Stepwise mutation of a three-helix minibinder against the 110 kDa subunit of O-GlcNAc transferase

The most distinctive residue of the site was a phenylalanine on a target helix, set among other nonpolar side chains, with charged residues around it. The target was the 110 kDa subunit of UDP-N-acetylglucosamine--peptide N-acetylglucosaminyltransferase, the enzyme that attaches N-acetylglucosamine to serines and threonines of intracellular proteins. All structures and binding effects described here were computed by models, and none was measured in an experiment.

Target sequence: MHYKEAIRISPTFADAYSNMGNTLKEMQDIQGALQCYTRAIQINPAFADAHSNLASIHKDSGNIPEAIASYRTALKLKPDFPDAYCNLAHCLQIVCDWTDYDDRMKKLVSIVADQLDKNRLPSVHPHHSMLYPLSHGFRKAIAERHGNLCLDKVQALIKASTVLTFYSGESWAGVLAW

Starting binder, 63 residues: MTIAEEMRELLAQHREAVRESGGPDSPEARRIFREMIEKFEEAERRIRVDGDEEALRELEEYV

Modelled complex:
Amino acid sequence: MHYKEAIRISPTFADAYSNMGNTLKEMQDIQGALQCYTRAIQINPAFADAHSNLASIHKDSGNIPEAIASYRTALKLKPDFPDAYCNLAHCLQIVCDWTDYDDRMKKLVSIVADQLDKNRLPSVHPHHSMLYPLSHGFRKAIAERHGNLCLDKVQALIKASTVLTFYSGESWAGVLAW
Amino acid sequence: MTIAEEMRELLAQHREAVRESGGPDSPEARRIFREMIEKFEEAERRIRVDGDEEALRELEEYV
């Protein structure tokens, strides 16, 4: 009886720490997020999402070798993991690692094409799409999908704060500057 | 209060402390973070050691 509950409990605790880490990262508590993701990995070393989340903290902190290692661990655990793959590709570009670059770009394009076809948010950020050999239409589609998400977030802020001017899809700081 | 409700309250307090106290490294924000960790550690003990199935259900609600 306890063994069955222990097995179920461990994944739930790993998920709980990872979710708290995500929330703390959004609040810019990077140290708290790091501790949470580390604890999730200690509880469940095979938790691919926690490894990818840890990698993203390393990447944002400029610790690119550590980010690469953590993204590769995530992909070993979960080979079909678009966010981890696309972020690894970005890290490899940052360090100018051109090993298997043509195959990497083919897979990156394949991932994004599939995401666009399924009406999902592309794992390639618009800002990073300029680094890759992509068609104009592909870059436009990436930017439009991310722009729609950004617009949704701005509209939520407008409802919460009665601000009126941010809605154009371009950065307008006038009302929020105050 | 359930574990999920307690954690949501602590996260709201942490968000406010970060806003008011000059960032996530402030003593108040760090104190609230430690309290959140302590709540998870207590829940883990209740579930793992005491077999508290209600605490497990409450934790699953938070996830």

The phenylalanine is F13 of the target. Near it, I9, T12, A16, Y17 and M20 formed a largely nonpolar surface that continued to L24 and M27. D29 lay in a loop at one end, and R8 and R39 supplied positive charge. In the starting model, binder helix 1 placed L11, H14 and R15 near T23, M27 and D29. Helix 2 ran along the middle, with F33, M36, F40, E44 and I47 facing the target, and helix 3 added L56 and L59. Each step below was compared with the running best at that point.

1. The first mutation was L11G, in binder helix 1, where L11 rested against T23 and M27 of the target. With L11G in place, predicted binding fell, and the running best remained the starting design. The model no longer placed the binder with confidence, so no new contacts could be read. Glycine has no side chain to fill the space against T23 and M27, and it also tends to loosen a helix, which probably explains the loss.

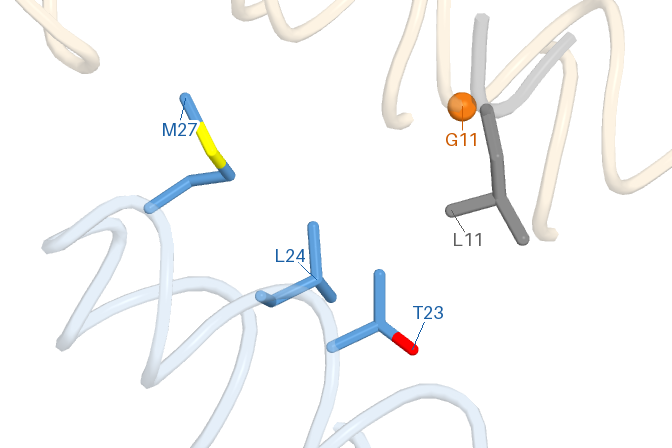
Close-up of L11G beside target residues T23, L24 and M27, with the old side chain in gray, the new one in orange and the target's residues in blue. Only one of the repeated predictions is pictured each time, with dashes for its possible hydrogen bonds; the discussion ignores those that don't recur across predictions.

2. The next mutation was F40L, in the middle of binder helix 2, where F40 lay against A16, Y17 and M20 of the target. From what the model said, F40L likely enhanced binding, and it was carried forward. L40 itself kept only Y17, but its neighbors did more: H14 now reached L24, and I37 met Y17 and M20. The smaller side chain may have let the surrounding residues settle closer to the target.

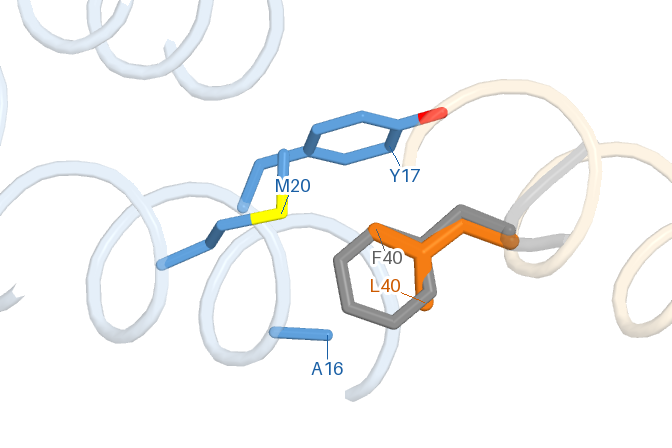
Close-up of F40L with target residues A16, Y17 and M20.

3. H14Y followed, in binder helix 1. H14 touched L24 and D29 of the target and hydrogen-bonded to D29. Adding H14Y to the binder was predicted to make binding tighter, and the mutation joined the running best. Y14 kept the hydrogen bond and both contacts and added M27. V18 also gained M27 and L40 gained A16, while L11 lost M27. The larger aromatic ring probably covered more nonpolar surface without giving up the polar link to D29.

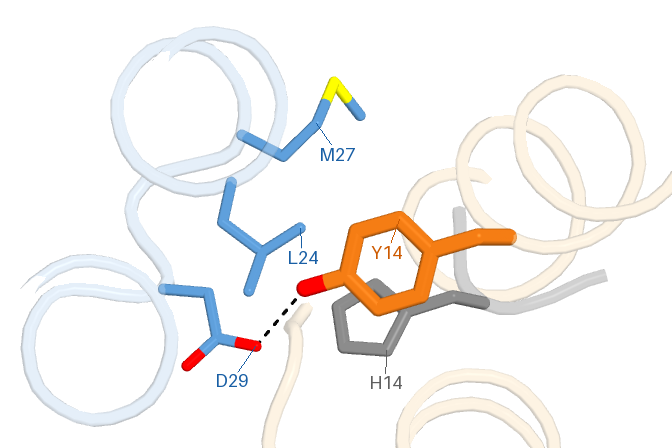
Close-up of H14Y with target residues L24, M27 and D29.

4. V63F changed the last residue of the binder, where V63 sat against T12, D15 and A16 of the target. The predicted grip of the V63F variant on the target loosened, and the mutation was dropped. F63 gained N19 but lost T12. Elsewhere R48 gained A6, while F33 lost M20, L40 lost A16 and L56 lost R8. The bulkier ring was probably too large for this spot and disturbed contacts along the rest of the interface.

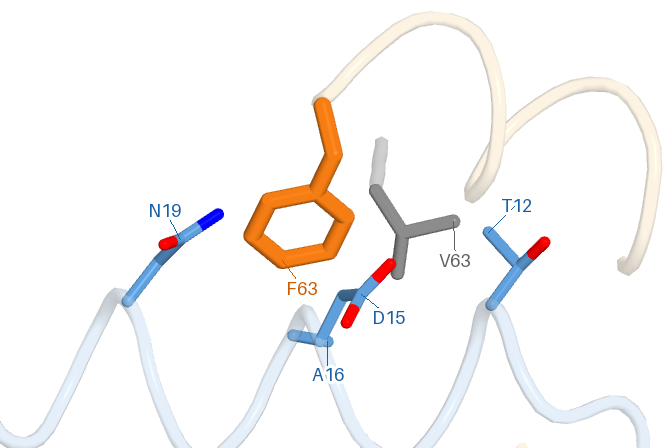
Close-up of V63F with target residues T12, D15, A16 and N19.

5. L40I returned to position 40, where L40 now touched A16, Y17 and M20 of the target. L40I, applied to this binder, was predicted to yield a looser binder of the target, so leucine stayed. I40 kept all three contacts, and the only listed loss was that of L56 with R8. The contacts therefore explain little. Because the two side chains are equal in size and both nonpolar, the difference may lie in their shape.

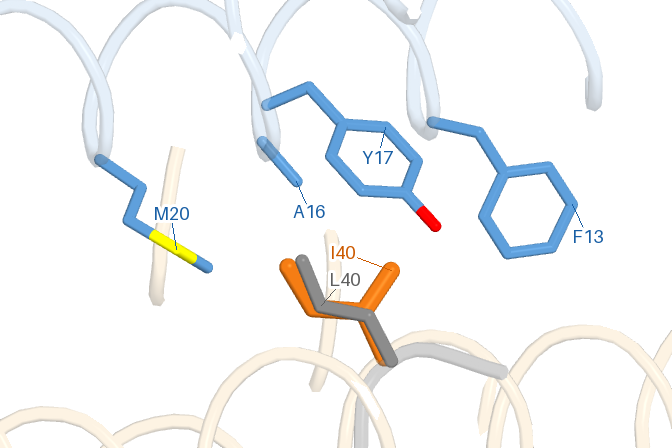
Close-up of L40I with target residues F13, A16, Y17 and M20.

6. Three mutations came together, R34D+I47V+L59V. R34, in helix 2, had no steady contact with the target. I47, also in helix 2, touched I9 and F13, and L59, in helix 3, touched T12 and F13. With R34D+I47V+L59V in place, predicted binding rose, and all three were carried forward. V47 and V59 kept the contacts of the residues they replaced, and D34 still had none. A43 gained F13, E53 gained E5 and L56 gained T12, while F33 and I37 each lost M20. The slimmer valines may have allowed a closer fit around F13, but the share of each mutation is unknown.

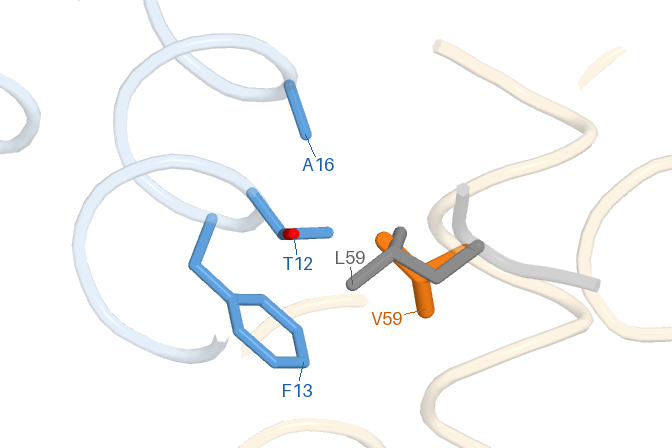
Close-up of L59V with target residues T12, F13 and A16.

7. Y14F+E44A+V47H changed three contact residues. Y14 met L24, M27 and D29 of the target and hydrogen-bonded to D29, E44 touched F13 and formed a salt bridge with R39, and V47 touched I9 and F13. From what the model said, Y14F+E44A+V47H likely diminished binding by a large margin, and the running best was kept. The binder had no reliable placement, so there were no contacts to compare. The set removed a hydroxyl and a charge pair and put a polar ring beside I9 and F13; any of these could have contributed.

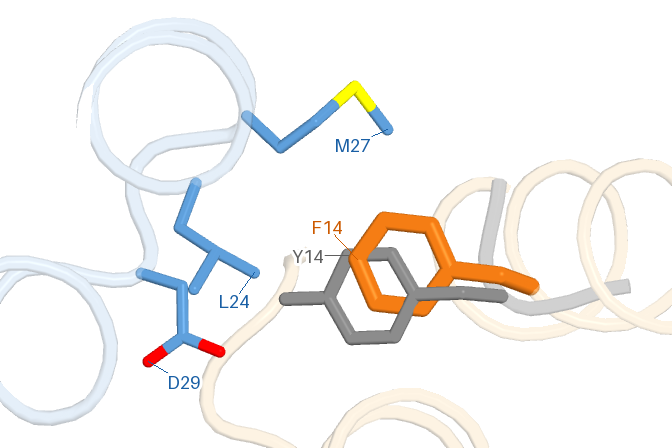
Close-up of Y14F, with the variant laid onto the earlier design's pose, near target residues L24, M27 and D29.

8. L40F+V59Q+E60A came next. L40 touched A16, Y17 and M20 of the target, V59 touched T12 and F13, and E60, in helix 3, touched T12 and paired with R8 in a salt bridge. Adding L40F+V59Q+E60A to the binder was predicted to make binding much weaker, and none was kept. F40 held the same three contacts and Q59 gained A16, but A60 lost the salt bridge and hardly reached T12. I37 lost Y17, A43 lost F13 and R48 lost I9. A polar amide against F13 is one plausible cause, though the three mutations were not separated.

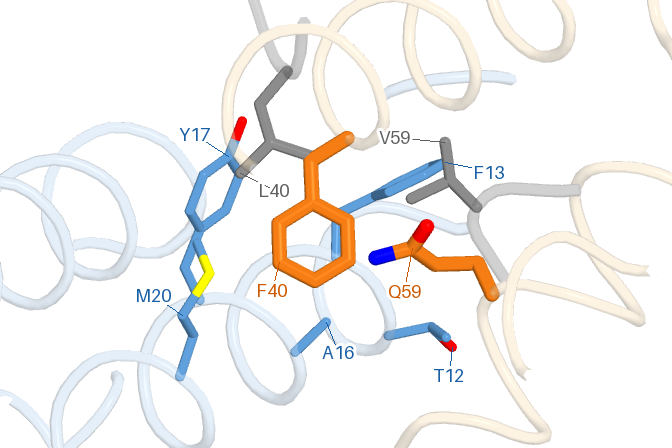
Close-up of L40F and V59Q with target residues T12, F13, A16, Y17 and M20.

9. R30K replaced one positive side chain in helix 2 with another. R30 formed a salt bridge with D29 of the target. The predicted grip of the R30K variant neither tightened nor loosened, and R30 was retained. K30 had no steady contact, and Y14 no longer rested against D29, while E53 gained M1 and L56 gained E5. The salt bridge was probably worth little by itself, or the new contacts made up for it.

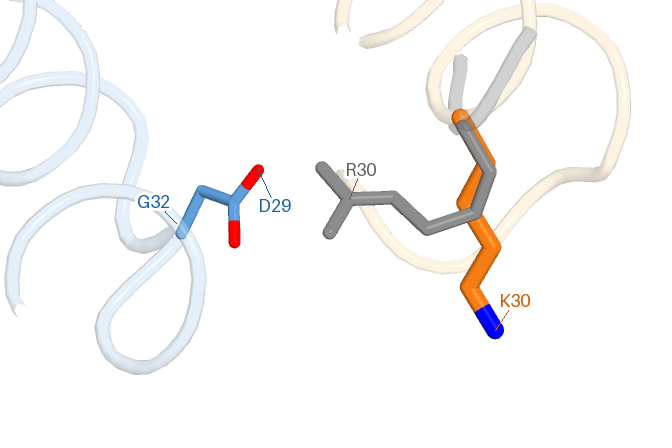
Close-up of R30K with target residues D29 and G32.

10. E41D shortened an acidic side chain in helix 2 that had only grazed Y17 of the target. E41D, applied to this binder, was predicted to yield a binder equivalent to the running best, which did not change. D41 hydrogen-bonded to Y17 through both its backbone and its side chain and formed a salt bridge with R39. Against that, R48 lost its hydrogen bond to S10, E53 lost E5 and L56 lost I9. The gains and losses probably balanced.

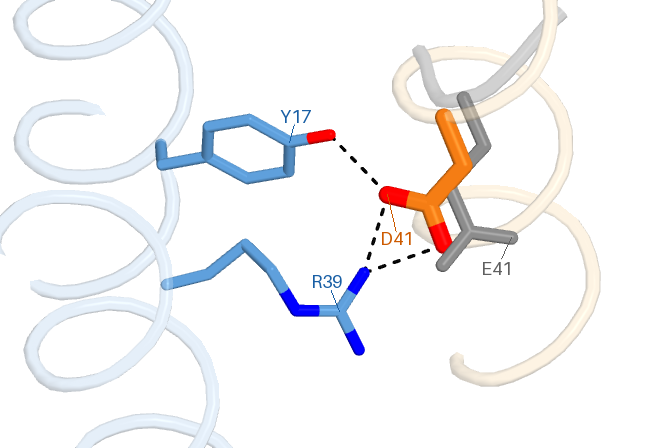
Close-up of E41D with target residues Y17 and R39.

11. E60F, in helix 3, replaced the acid that touched T12 and paired with R8 of the target. With E60F in place, predicted binding stayed level, and E60 was kept. F60 touched I7 and T12, and L56 and R57 also gained I7. L56 lost R8, and E53 moved away from the like-charged E5. New nonpolar contact probably offset the lost salt bridge.

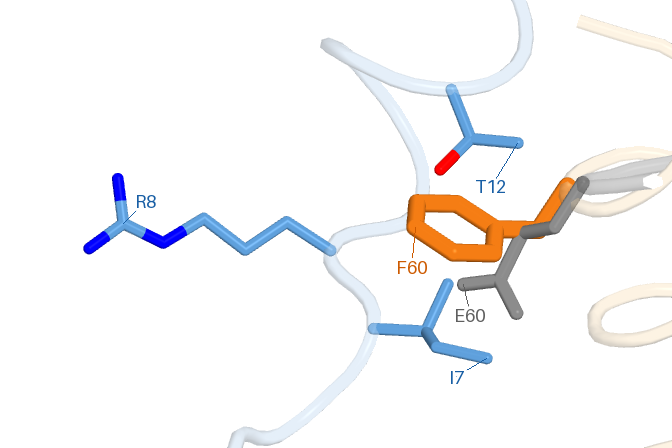
Close-up of E60F with target residues I7, R8 and T12.

12. R30A+E44A+L56A cut three side chains down to alanine. R30 paired with D29 of the target, E44 touched F13 and paired with R39, and L56, in helix 3, touched R8, I9 and T12. From what the model said, R30A+E44A+L56A likely diminished binding greatly, and the running best stood. The binder was modelled in a different pose, with A30 just grazing H127, A44 against M27 and A56 without steady contact. Losing two charge pairs and a nonpolar anchor together probably left too little to hold the original placement.

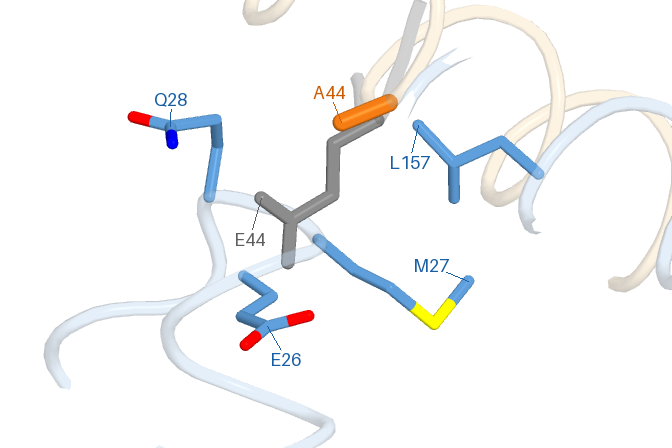
Close-up of E44A, with the old binder laid onto the new pose, near target residues E26, M27, Q28 and L157.

13. L40I+D52N+E60D combined an earlier mutation with two new ones. L40 touched A16, Y17 and M20 of the target, D52, in a loop, only skimmed M1, and E60 touched T12 and paired with R8. Adding L40I+D52N+E60D to the binder was predicted to make binding much weaker, and all three were dropped. The pose shifted again: I40 met C150 and K153, N52 met L164, and D60 came near the like-charged E26. L40I alone had already been unfavorable, but the contacts do not show what caused the larger loss.

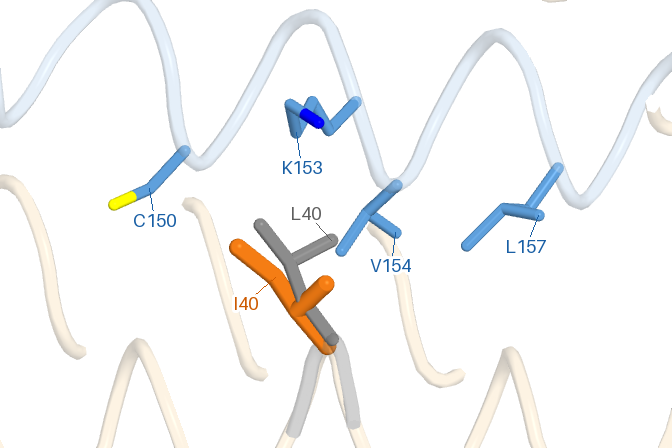
Close-up of L40I, with the old binder laid onto the new pose, near target residues C150, K153, V154 and L157.

14. P24I changed the loop between helices 1 and 2, where P24 lay against D29 of the target. The predicted grip of the P24I variant was neither tighter nor looser, and P24 was kept. I24 still touched D29, while Y14 lost its contact with D29, F33 lost C36 and L56 lost R8. One nonpolar side chain probably served about as well as the other here.

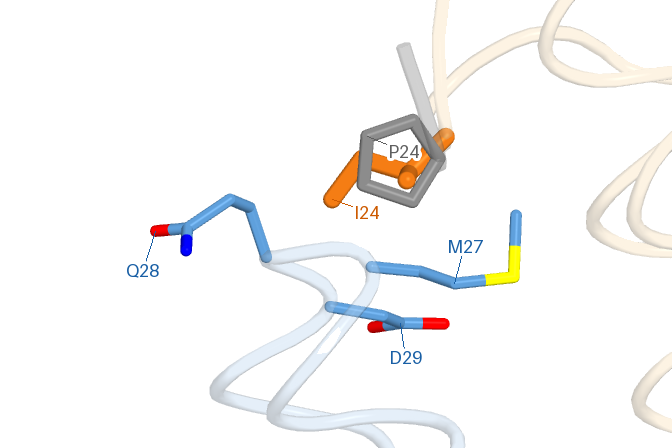
Close-up of P24I with target residues M27, Q28 and D29.

15. Y14F+F33K+G51D came together. Y14 touched L24, M27 and D29 of the target and hydrogen-bonded to D29, F33 touched L24, G32, Q35 and C36, and G51, in a loop, scarcely met M1. Y14F+F33K+G51D, applied to this binder, was predicted to yield an equivalent of the running best, which stayed as it was. F14 kept L24 and M27, K33 kept L24 and formed a salt bridge with D29, and D51 formed one with K4. P24 gained Q28, and E44 touched and hydrogen-bonded to Y17. R30 lost D29, I37 lost Y17 and R48 lost S10. The new charge pairs may have compensated for what was lost.

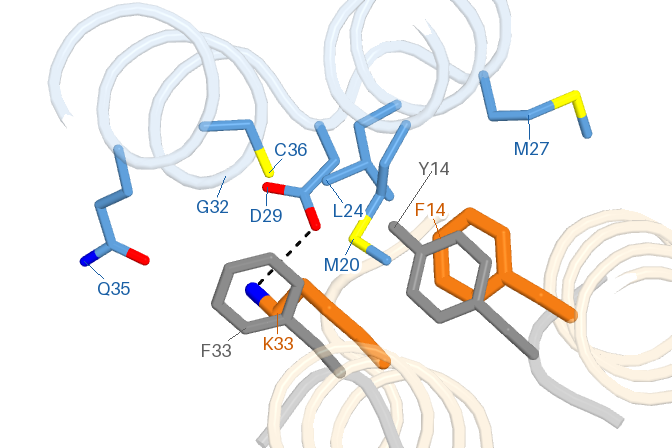
Close-up of F33K and Y14F with target residues M20, L24, M27, D29, G32, Q35 and C36.

16. A43V enlarged a small helix 2 residue that touched F13 of the target. With A43V in place, predicted binding held level, and A43 was kept. V43 still touched F13, and E53 lost E5. The added bulk probably brought little new contact.

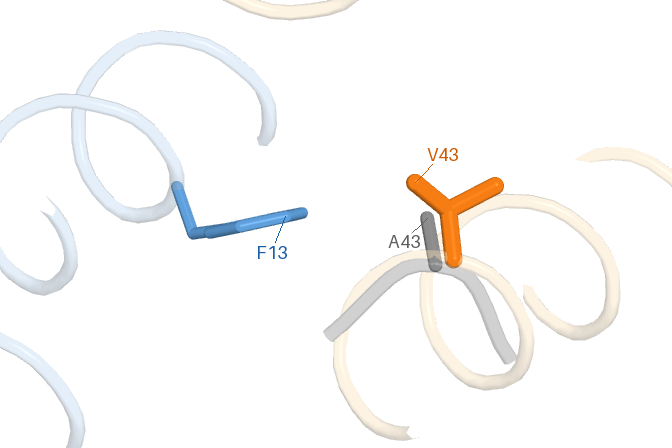
Close-up of A43V with target residue F13.

17. P24Q+A43V+D52E was the last step. P24 touched D29 of the target, A43 touched F13, and D52 only brushed M1. From what the model said, P24Q+A43V+D52E likely diminished binding severely, and none was adopted. No dependable pose remained to examine. A43V alone had been neutral, so P24Q, D52E or the combination is the likelier source, but the contacts cannot settle which.

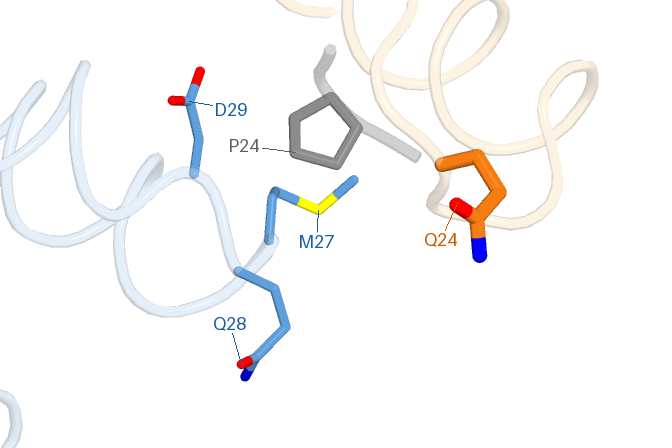
Close-up of P24Q, with the variant laid onto the earlier design's pose, near target residues M27, Q28 and D29.

The overall best was therefore the design reached at step 6, carrying F40L+H14Y+R34D+I47V+L59V. It was predicted to bind far better than the starting design.

Final binder: MTIAEEMRELLAQYREAVRESGGPDSPEARRIFDEMIEKLEEAERRVRVDGDEEALREVEEYV

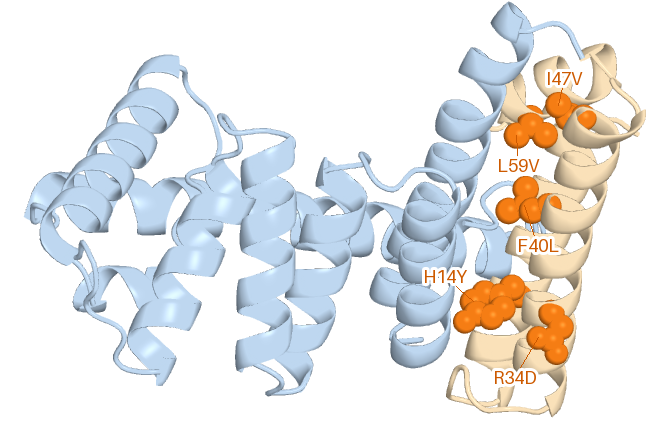
The whole final complex, with the target in pale blue, the binder in pale orange and the side chains that differ from the start as orange spheres.

Taken together, the predictions favored a binder that laid fitted nonpolar side chains along the target's F13, A16, Y17 and M20 and anchored its first helix near L24, M27 and D29. At position 40, leucine did better than isoleucine, and better than phenylalanine in the starting design. Valines at 47 and 59 suited the surroundings of F13, though they arrived together with R34D. Histidine at 47 and glutamine at 59 appeared only in failing combinations, so polar groups there are best treated with caution. Position 11 needed a real side chain, with leucine favored over glycine, and position 63 favored valine over the bulkier phenylalanine. At position 14, tyrosine improved on histidine, but the worth of its hydroxyl was never isolated. E44, opposite R39, seems worth keeping, since both sets that removed it fared far worse, although it was never tested alone. Other positions were more forgiving: R30K, E41D, E60F, P24I and A43V each left predicted binding level. The main things to avoid were empty space at position 11, excess bulk at position 63, and the removal of several anchors at once.